A nanobody against a Bacillus wiedmannii acetyltransferase

A tryptophan lies at the middle of the binding site on this target, a GNAT family acetyltransferase from Bacillus wiedmannii. It belongs to a strand that offers backbone hydrogen bonds to a partner, with hydrophobic and acidic side chains nearby. The binder is a nanobody, and both chains are numbered sequentially, without an antibody numbering scheme. All structures and changes in binding described here are computed predictions, not measurements.

Target sequence: MDAYKVKIDHVEYEVEKTLKETNGYVFLVEFAGGSQWVDEDDTREVLFECDECGRETWVEAGTWALNRGFCYSCNCDYEGG

Starting nanobody: QVKLEESGGGSVQTGGSLRLTCAASGRTDSIYTMGWFRQAPGKEREFVSGIYGSYGLPGYADSVKGRFTISRDNAKNTVDLQMNSLKPEDTAIYYCAASDKRFLFLPYESYDYWGQGTQVTVSS

Predicted complex (target, then binder):
């Protein structure tokens, strides 16, 4: 999964790079004047292209849907819903 | 309280390198973010680079990205800024700063602790 944006304190920021670590994702996030790596735990929501259906979707940080790289609908189907 | 001491400043020619070190002492358990600002004559203090979080997640201002590398040594409680490919516009007083905030790109007023500064001069 490669994130396009993250939401931090209700503000959307562009993501340059996504890395999957043992405890979740870290994102290289663009700020005015520079960039920094941000832990998923310090983000609210992540915008990415669903790995199953290909739609752009916002998913909350710390969810199984995000961990799997799925939108909520595809994650529900995966879990047997 | 937290005390920050910078070292490693000096004069070099364009294209040269310097390594700055910031040593933190005191109640360092209240610090989440450490970094470097710089101030050239007649300009406002600007963010250069920093490290945040337990695992040391780095960030860089656009003007130094690819030329400067920040690193942290938890055993020594130091943060180093390796400055390569230096330009005359990098000439400034470099200040170490620390904060209990979880992000680097904050107004300089949000940083609670500051060193006294170290001069970096890059000649043509």
């Amino acid at each position: 999964m490669d994130a396009y944006k993250v939401k931090i304190d209700h503000v959307e920021y562009e993501v340059e790079k996504t890395l999957k670590e043992t405890n979740g994702y870290v994102f290289l996030v663009e700020f005015a004047g520079g960039s920094q790596w941000v832990d998923e735990d310090d983000t609210r929501e992540v915008l990415f292209e669903c790995d199953e259906c290909g739609r752009e979707t916002w998913v909350e940080a710390g969810t199984w849907a995000l961990n799997r790289g799925f939108c909520y609908s595809c994650n529900c189907d995966y879990e047997g819903g | 309280q937290v005390k920050l001491e910078e070292s490693g400043g000096g004069s070099v020619q364009t294209g040269g390198s310097l390594r700055l070190t910031c040593a933190a002492s005191g109640r360092t358990d209240s610090i989440y973010t450490m970094g470097w600002f710089r101030q050239a004559p007649g300009k406002e203090r600007e963010f250069v680079s920093g490290i945040y979080g337990s695992y040391g997640l780095p960030g860089y201002a656009d003007s130094v990205k690819g030329r400067f590398t920040i690193s942290r040594d938890n055993a020594k409680n130091t943060v180093d800024l390796q400055m390569n490919s230096l330009k005359p516009e990098d000439t400034a007083i470099y200040y170490c700063a620390a904060s209990d905030k979880r992000f680097l790109f904050l107004p300089y007023e949000s940083y609670d602790y500051w060193g006294q500064g170290t001069q970096v001069t890059v000649s043509s």

In the starting model, the nanobody's Pro58, Tyr60 and Asp62 form backbone hydrogen bonds with the target's Trp37, Ser35 and Gly33, respectively. Tyr52 and Leu57 in the CDR2 loop meet the target around Val38, while framework Lys65 pairs with the target's Glu16. The CDR3 loop contributes Phe103, Leu104 and Phe105. Every substitution is made in the nanobody, and each variant is compared with the working design, the best one up to that point.

With Pro58→Ala + Pro107→Gly, in CDR2 and CDR3, predicted binding is greatly reduced. Pro58 rests against the target's Trp37 as well as bonding to its backbone, whereas Pro107 has no lasting contact. The variant cannot be placed reliably on the target. Removing prolines may loosen both loops, but the two effects cannot be separated.

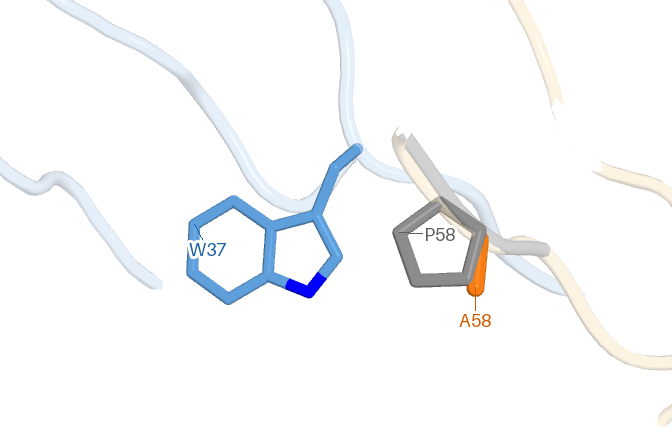
Pro58→Ala beside the target's Trp37, with the variant laid onto the earlier pose, the old side chain gray, the new one orange and the target's residues blue. Dashes in these pictures mark polar contacts in a single prediction; the text follows the consensus of the predictions, so the two can differ.

Gly56→Asn + Leu104→Ile, also in CDR2 and CDR3, is predicted to be advantageous. Neither residue at position 56 engages the target consistently, and Ile104 keeps leucine's side-chain contact and backbone hydrogen bond with the target's Gln36. The contacts do not explain the gain or show which substitution supplies it. Both enter the working design.

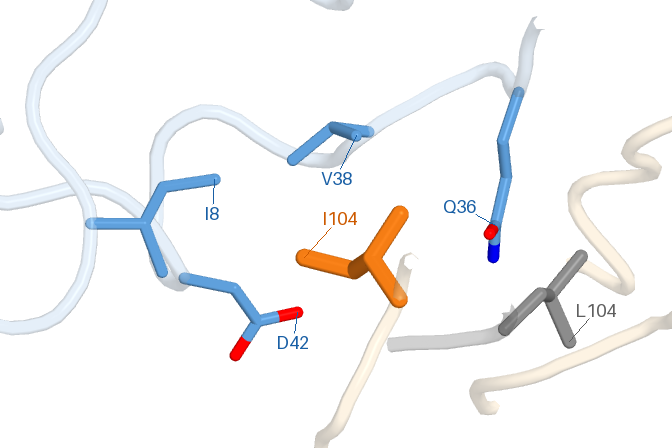
Leu104→Ile near the target's Ile8, Gln36, Val38 and Asp42, with the old binder laid onto the new pose.

Leu57→Arg in CDR2 leaves predicted binding essentially unchanged. Leucine lies against the target's Val26, Trp37, Val38 and Asp39. Arginine gives up Val38, keeps the others and forms salt bridges with Glu21 and Asp39. The charge pairing plausibly offsets a poorer hydrophobic fit, and Leu57 stays.

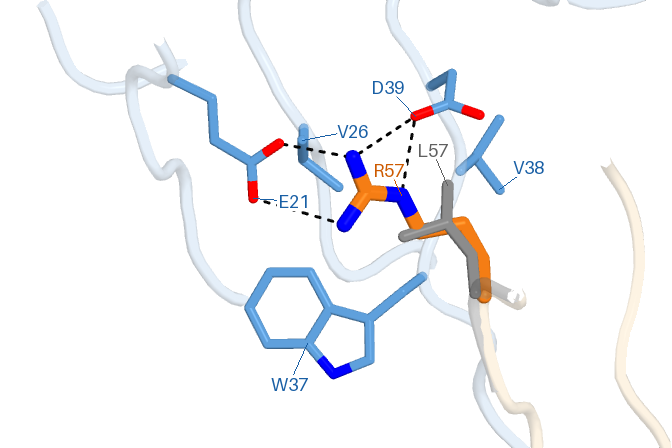
Leu57→Arg with the target's Glu21, Val26, Trp37, Val38 and Asp39.

Computed binding goes down sharply with the CDR3 pair Arg102→Lys + Phe105→Ile. In the working design, Arg102 forms a salt bridge with the target's Asp42, and Phe105 touches Phe31 and Gln36. No dependable complex emerges for the variant. Lysine keeps the charge and isoleucine the hydrophobicity, so a change of shape at either position may be responsible.

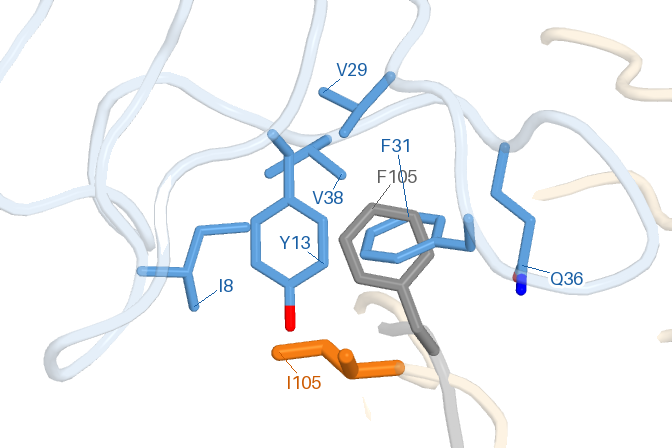
Phe105→Ile among the target's Ile8, Tyr13, Val29, Phe31, Gln36 and Val38.

Phe105→Tyr alone is predicted to be severely damaging. The contacts with the target's Phe31 and Gln36 give way to an uncertain placement of the whole nanobody. Tyrosine adds only a hydroxyl, which suggests that this largely hydrophobic patch lacks either room or a hydrogen-bonding partner for it.

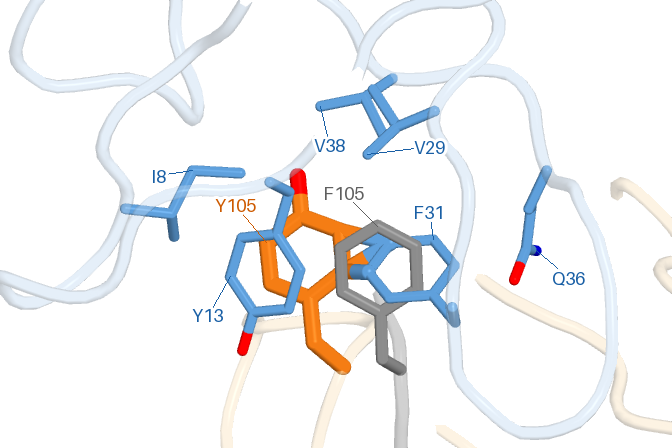
Phe105→Tyr among the target's Ile8, Tyr13, Val29, Phe31, Gln36 and Val38.

For Tyr52→Phe + Phe103→Tyr, in CDR2 and CDR3, predicted binding is much weaker. Tyr52 lies against the target's Val38 and Asp42 and hydrogen-bonds to Asp42 and the backbone of Asp39, while Phe103 only grazes Asp9. The variant has no well-defined binding mode. Losing the hydroxyl at 52 is a plausible cause, though adding one at 103 may also matter.

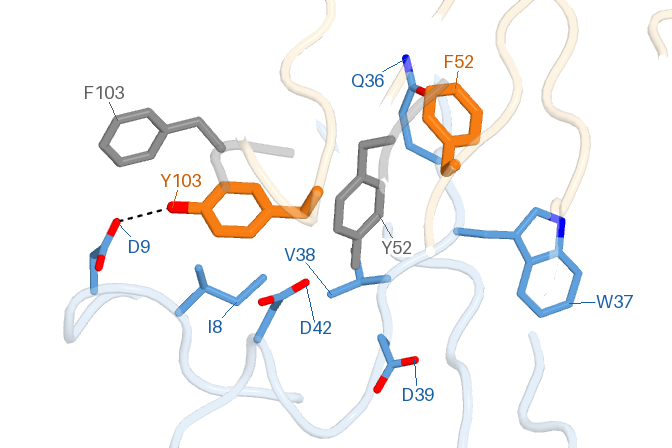
Tyr52→Phe + Phe103→Tyr with the target's Ile8, Asp9, Gln36, Trp37, Val38, Asp39 and Asp42.

Pro58→Ile + Phe105→Trp greatly reduces predicted binding. It replaces both the proline that meets the target's Trp37 and the ring that meets Phe31 and Gln36, and the model finds no convincing arrangement. Isoleucine may alter the CDR2 backbone, or tryptophan may crowd the CDR3 contact.

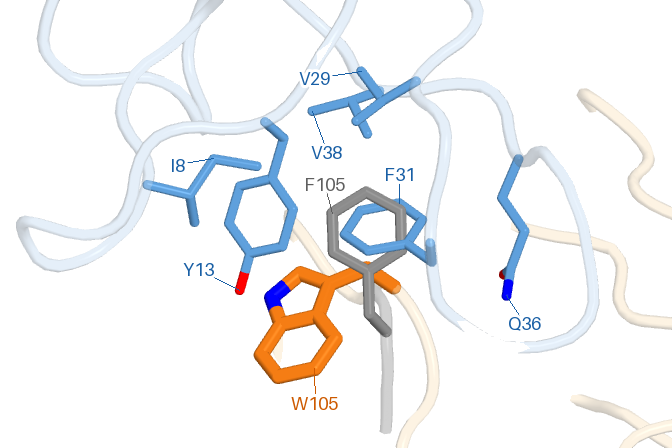
Phe105→Trp among the target's Ile8, Tyr13, Val29, Phe31, Gln36 and Val38.

With Tyr52→Leu, computed binding goes down steeply. The position of the nanobody becomes uncertain. Leucine could in principle cover the target's Val38, but it has neither tyrosine's reach nor a group to bond with Asp39 and Asp42, so hydrophobicity alone appears insufficient.

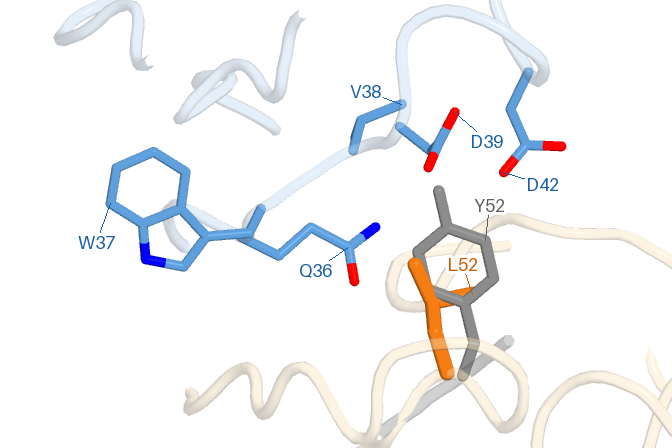
Tyr52→Leu beside the target's Gln36, Trp37, Val38, Asp39 and Asp42.

The CDR2 pair Tyr52→Arg + Pro58→Thr is predicted to be highly damaging. Arginine might seem suited to the target's Asp39 and Asp42, but the variant gives no trustworthy complex. It removes both the tyrosine ring over Val38 and the proline ring against Trp37, and either loss could account for the result.

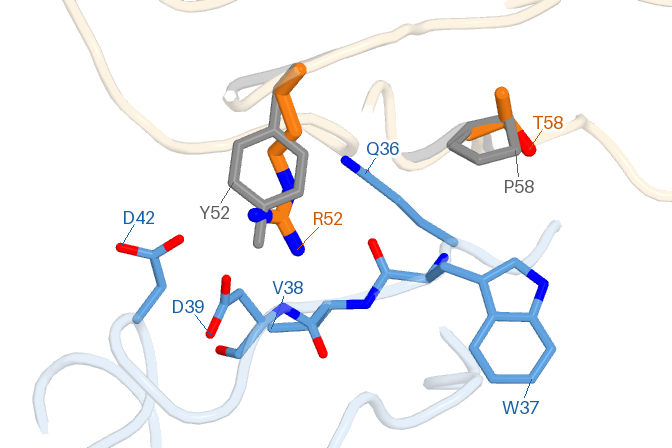
Tyr52→Arg + Pro58→Thr near the target's Gln36, Trp37, Val38, Asp39 and Asp42, with the variant laid onto the earlier pose.

Predicted binding is far weaker after Leu57→Met. Leucine's fit against the target's Val26 and Trp37 through Asp39 is replaced by no clear docking at all. Methionine, like arginine, is flexible and lacks leucine's compact branched shape, but it has no charge with which to compensate. That may explain the difference between them.

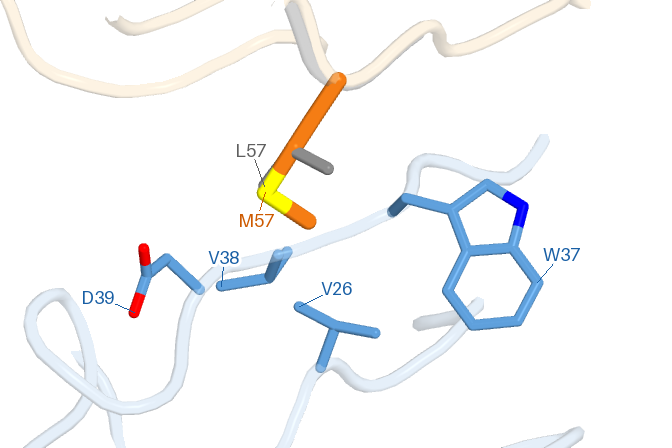
Leu57→Met near the target's Val26, Trp37, Val38 and Asp39, with the variant laid onto the earlier pose.

With Tyr55→Arg in CDR2, predicted binding is improved. Tyrosine hydrogen-bonds to the target's Asn23, whereas arginine forms salt bridges with Glu21 and Asp39. These are the same carboxylates that arginine reaches from position 57, but here Leu57 remains in place, which probably makes the charge pairing a net gain. Arg55 joins the working design.

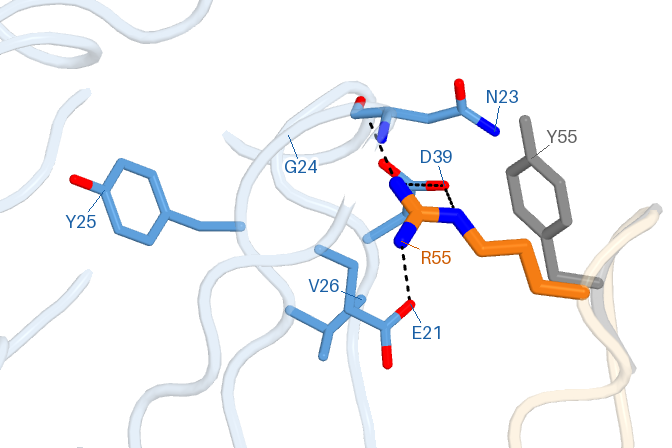
Tyr55→Arg with the target's Glu21, Asn23, Gly24, Tyr25, Val26 and Asp39.

Computed binding goes up with Phe103→Glu in CDR3. Phe103 by now touches the target's Ile8 and Phe31, while glutamate has no persistent partner. Elsewhere, the backbones of Leu57 and Pro58 gain hydrogen bonds to the target's Gln36, and Lys65 regains its salt bridge with Glu16. Arg102 loses its contact with Asp42, and Ile104 its backbone bond to Gln36. An extra negative charge is an unlikely match for this acidic target, so the benefit may come indirectly, from a reseating of the nanobody. Glu103 is carried forward.

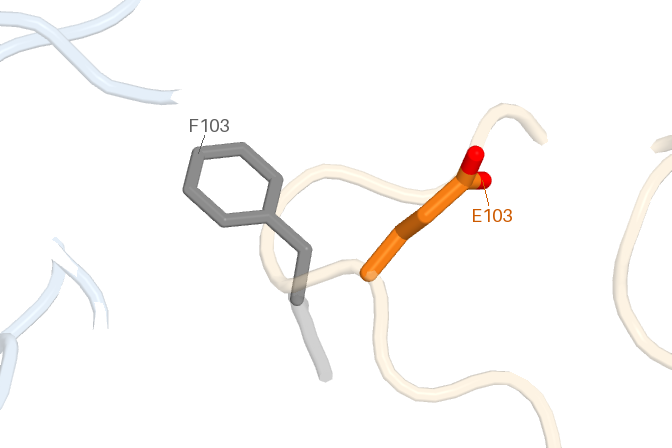
Phe103→Glu, with the old binder laid onto the new pose and no target residue near enough to draw.

Tyr52→Ser makes predicted binding much weaker. Tyrosine now touches the target's Gln36 as well as Val38 and Asp42, and still holds its hydrogen bonds. With serine, the complex is no longer predicted reliably. Its hydroxyl probably sits too near the nanobody's backbone to reach the same partners, and there is no ring to fill the space.

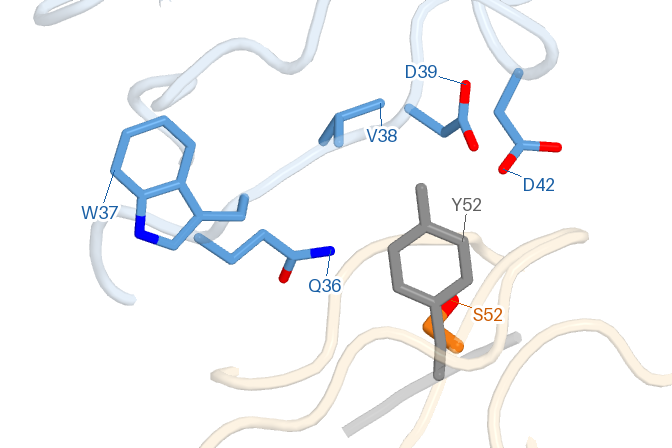
Tyr52→Ser beside the target's Gln36, Trp37, Val38, Asp39 and Asp42.

When Tyr52→Phe is made on its own, predicted binding is reduced. The ring still meets the target's Gln36, Val38 and Asp42, but the hydrogen bonds to Asp39 and Asp42 disappear. Leu57 loses the target's Val26, Lys65 loses Glu16, and Ile104 exchanges Asp42 for Tyr13. Glu103 also comes close to the like charge of the target's Asp9. The hydroxyl thus appears to help position the wider interface.

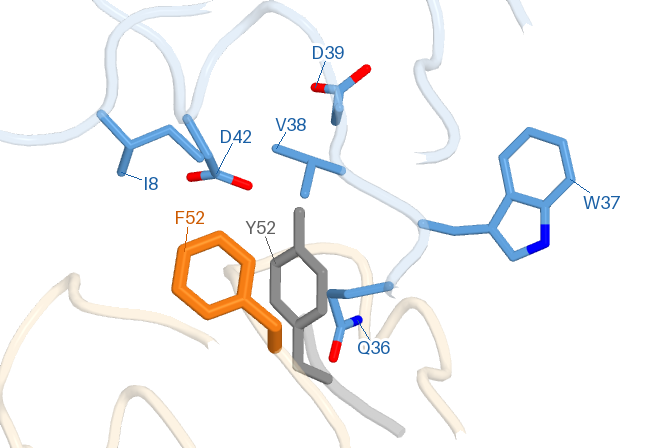
Tyr52→Phe with the target's Ile8, Gln36, Trp37, Val38, Asp39 and Asp42.

Phe105→Leu is predicted to be tolerated, with little change either way. In the current working design, the phenyl ring touches the target's Ile8, Tyr13, Val29, Phe31 and Gln36. Leucine lets go of Ile8 and Val29 but keeps the rest. A modest nonpolar side chain seems sufficient here, although the earlier variants at this position have a different background. Phe105 is retained.

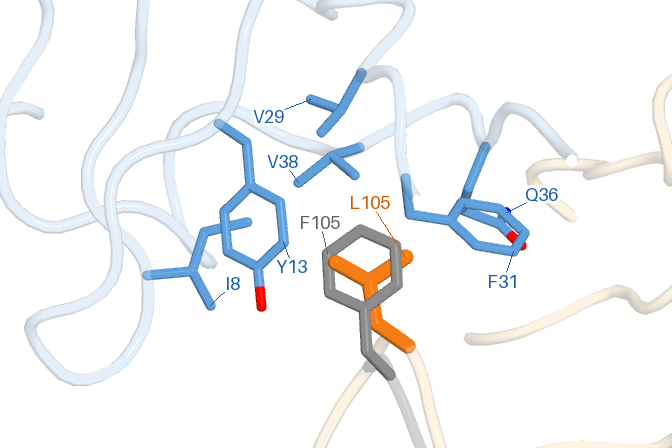
Phe105→Leu among the target's Ile8, Tyr13, Val29, Phe31, Gln36 and Val38.

With Tyr52→Lys, computed binding goes down. Lysine keeps only the contact with the target's Gln36 and forms no salt bridge with the nearby aspartates, while Phe105 slips away from the target's Ile8. Positive charge appears to be no replacement for the ring and its hydroxyl. The contacts do not explain why lysine fares less badly than serine.

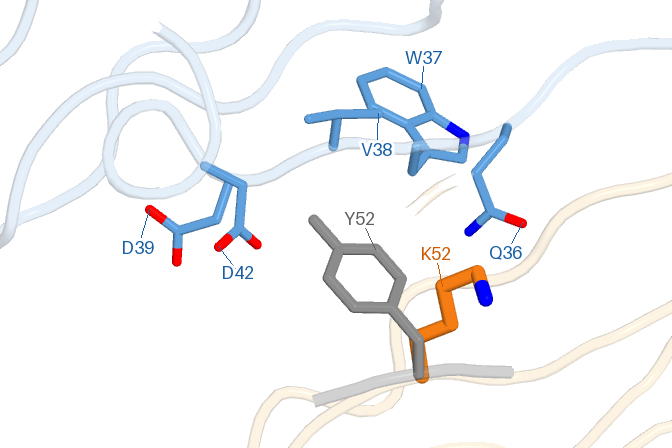
Tyr52→Lys beside the target's Gln36, Trp37, Val38, Asp39 and Asp42.

Arg55→Ala gives weaker predicted binding. Alanine cannot reach the target, so the salt bridges with Glu21 and Asp39 are lost, and Lys65 also parts from the target's Glu16. This supports the inference that arginine contributes through its own interactions, beyond simply removing tyrosine. Arg55 stays.

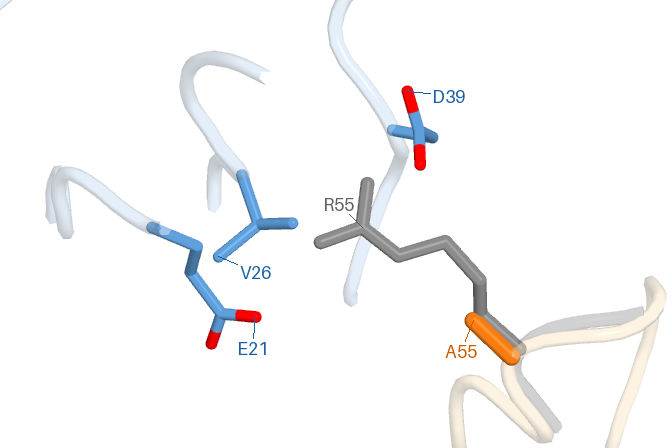
Arg55→Ala near the target's Glu21, Val26 and Asp39.

The best design overall carries Tyr55→Arg + Gly56→Asn + Phe103→Glu + Leu104→Ile. Its predicted binding is far stronger than that of the starting nanobody, and its interface is modelled with moderate confidence.

Final nanobody: QVKLEESGGGSVQTGGSLRLTCAASGRTDSIYTMGWFRQAPGKEREFVSGIYGSRNLPGYADSVKGRFTISRDNAKNTVDLQMNSLKPEDTAIYYCAASDKREIFLPYESYDYWGQGTQVTVSS

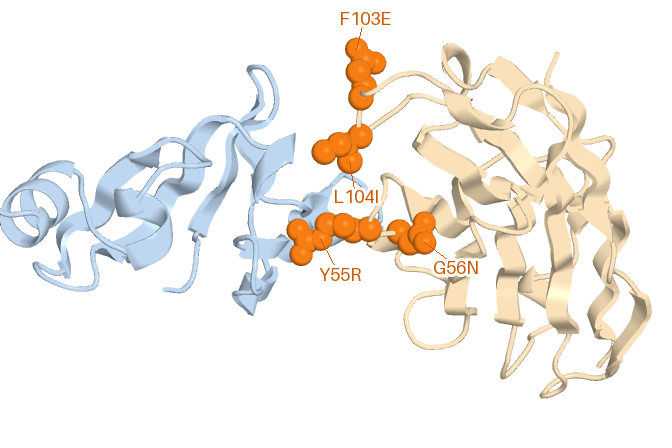
The whole final complex, with the target pale blue, the nanobody pale orange and the side chains that differ from the start as orange spheres.

For this target, the predictions favor a binder whose backbone follows the stretch from Gly33 to Trp37, as the nanobody's Pro58, Tyr60 and Asp62 do. Proline at 58 is the cautious choice, though it is never replaced alone. Position 52 calls for tyrosine, with its ring over the target's Val38 and its hydroxyl available to Asp39 and Asp42. Position 55 favors arginine directed at the target's Glu21 and Asp39, and Lys65 supplies further charge pairing with Glu16. Leucine suits position 57, where arginine is tolerated.

In CDR3, the predictions favor phenylalanine or leucine at 105, against the target's Tyr13 and Phe31. Ile104 offers a nonpolar surface to the target's Ile8 and Val38, although its benefit cannot be separated from that of Asn56. Position 103 needs no direct contact and does better as glutamate than as phenylalanine. The changes to avoid are replacing Tyr52, trimming Arg55 to alanine, and placing methionine at 57 or tyrosine at 105.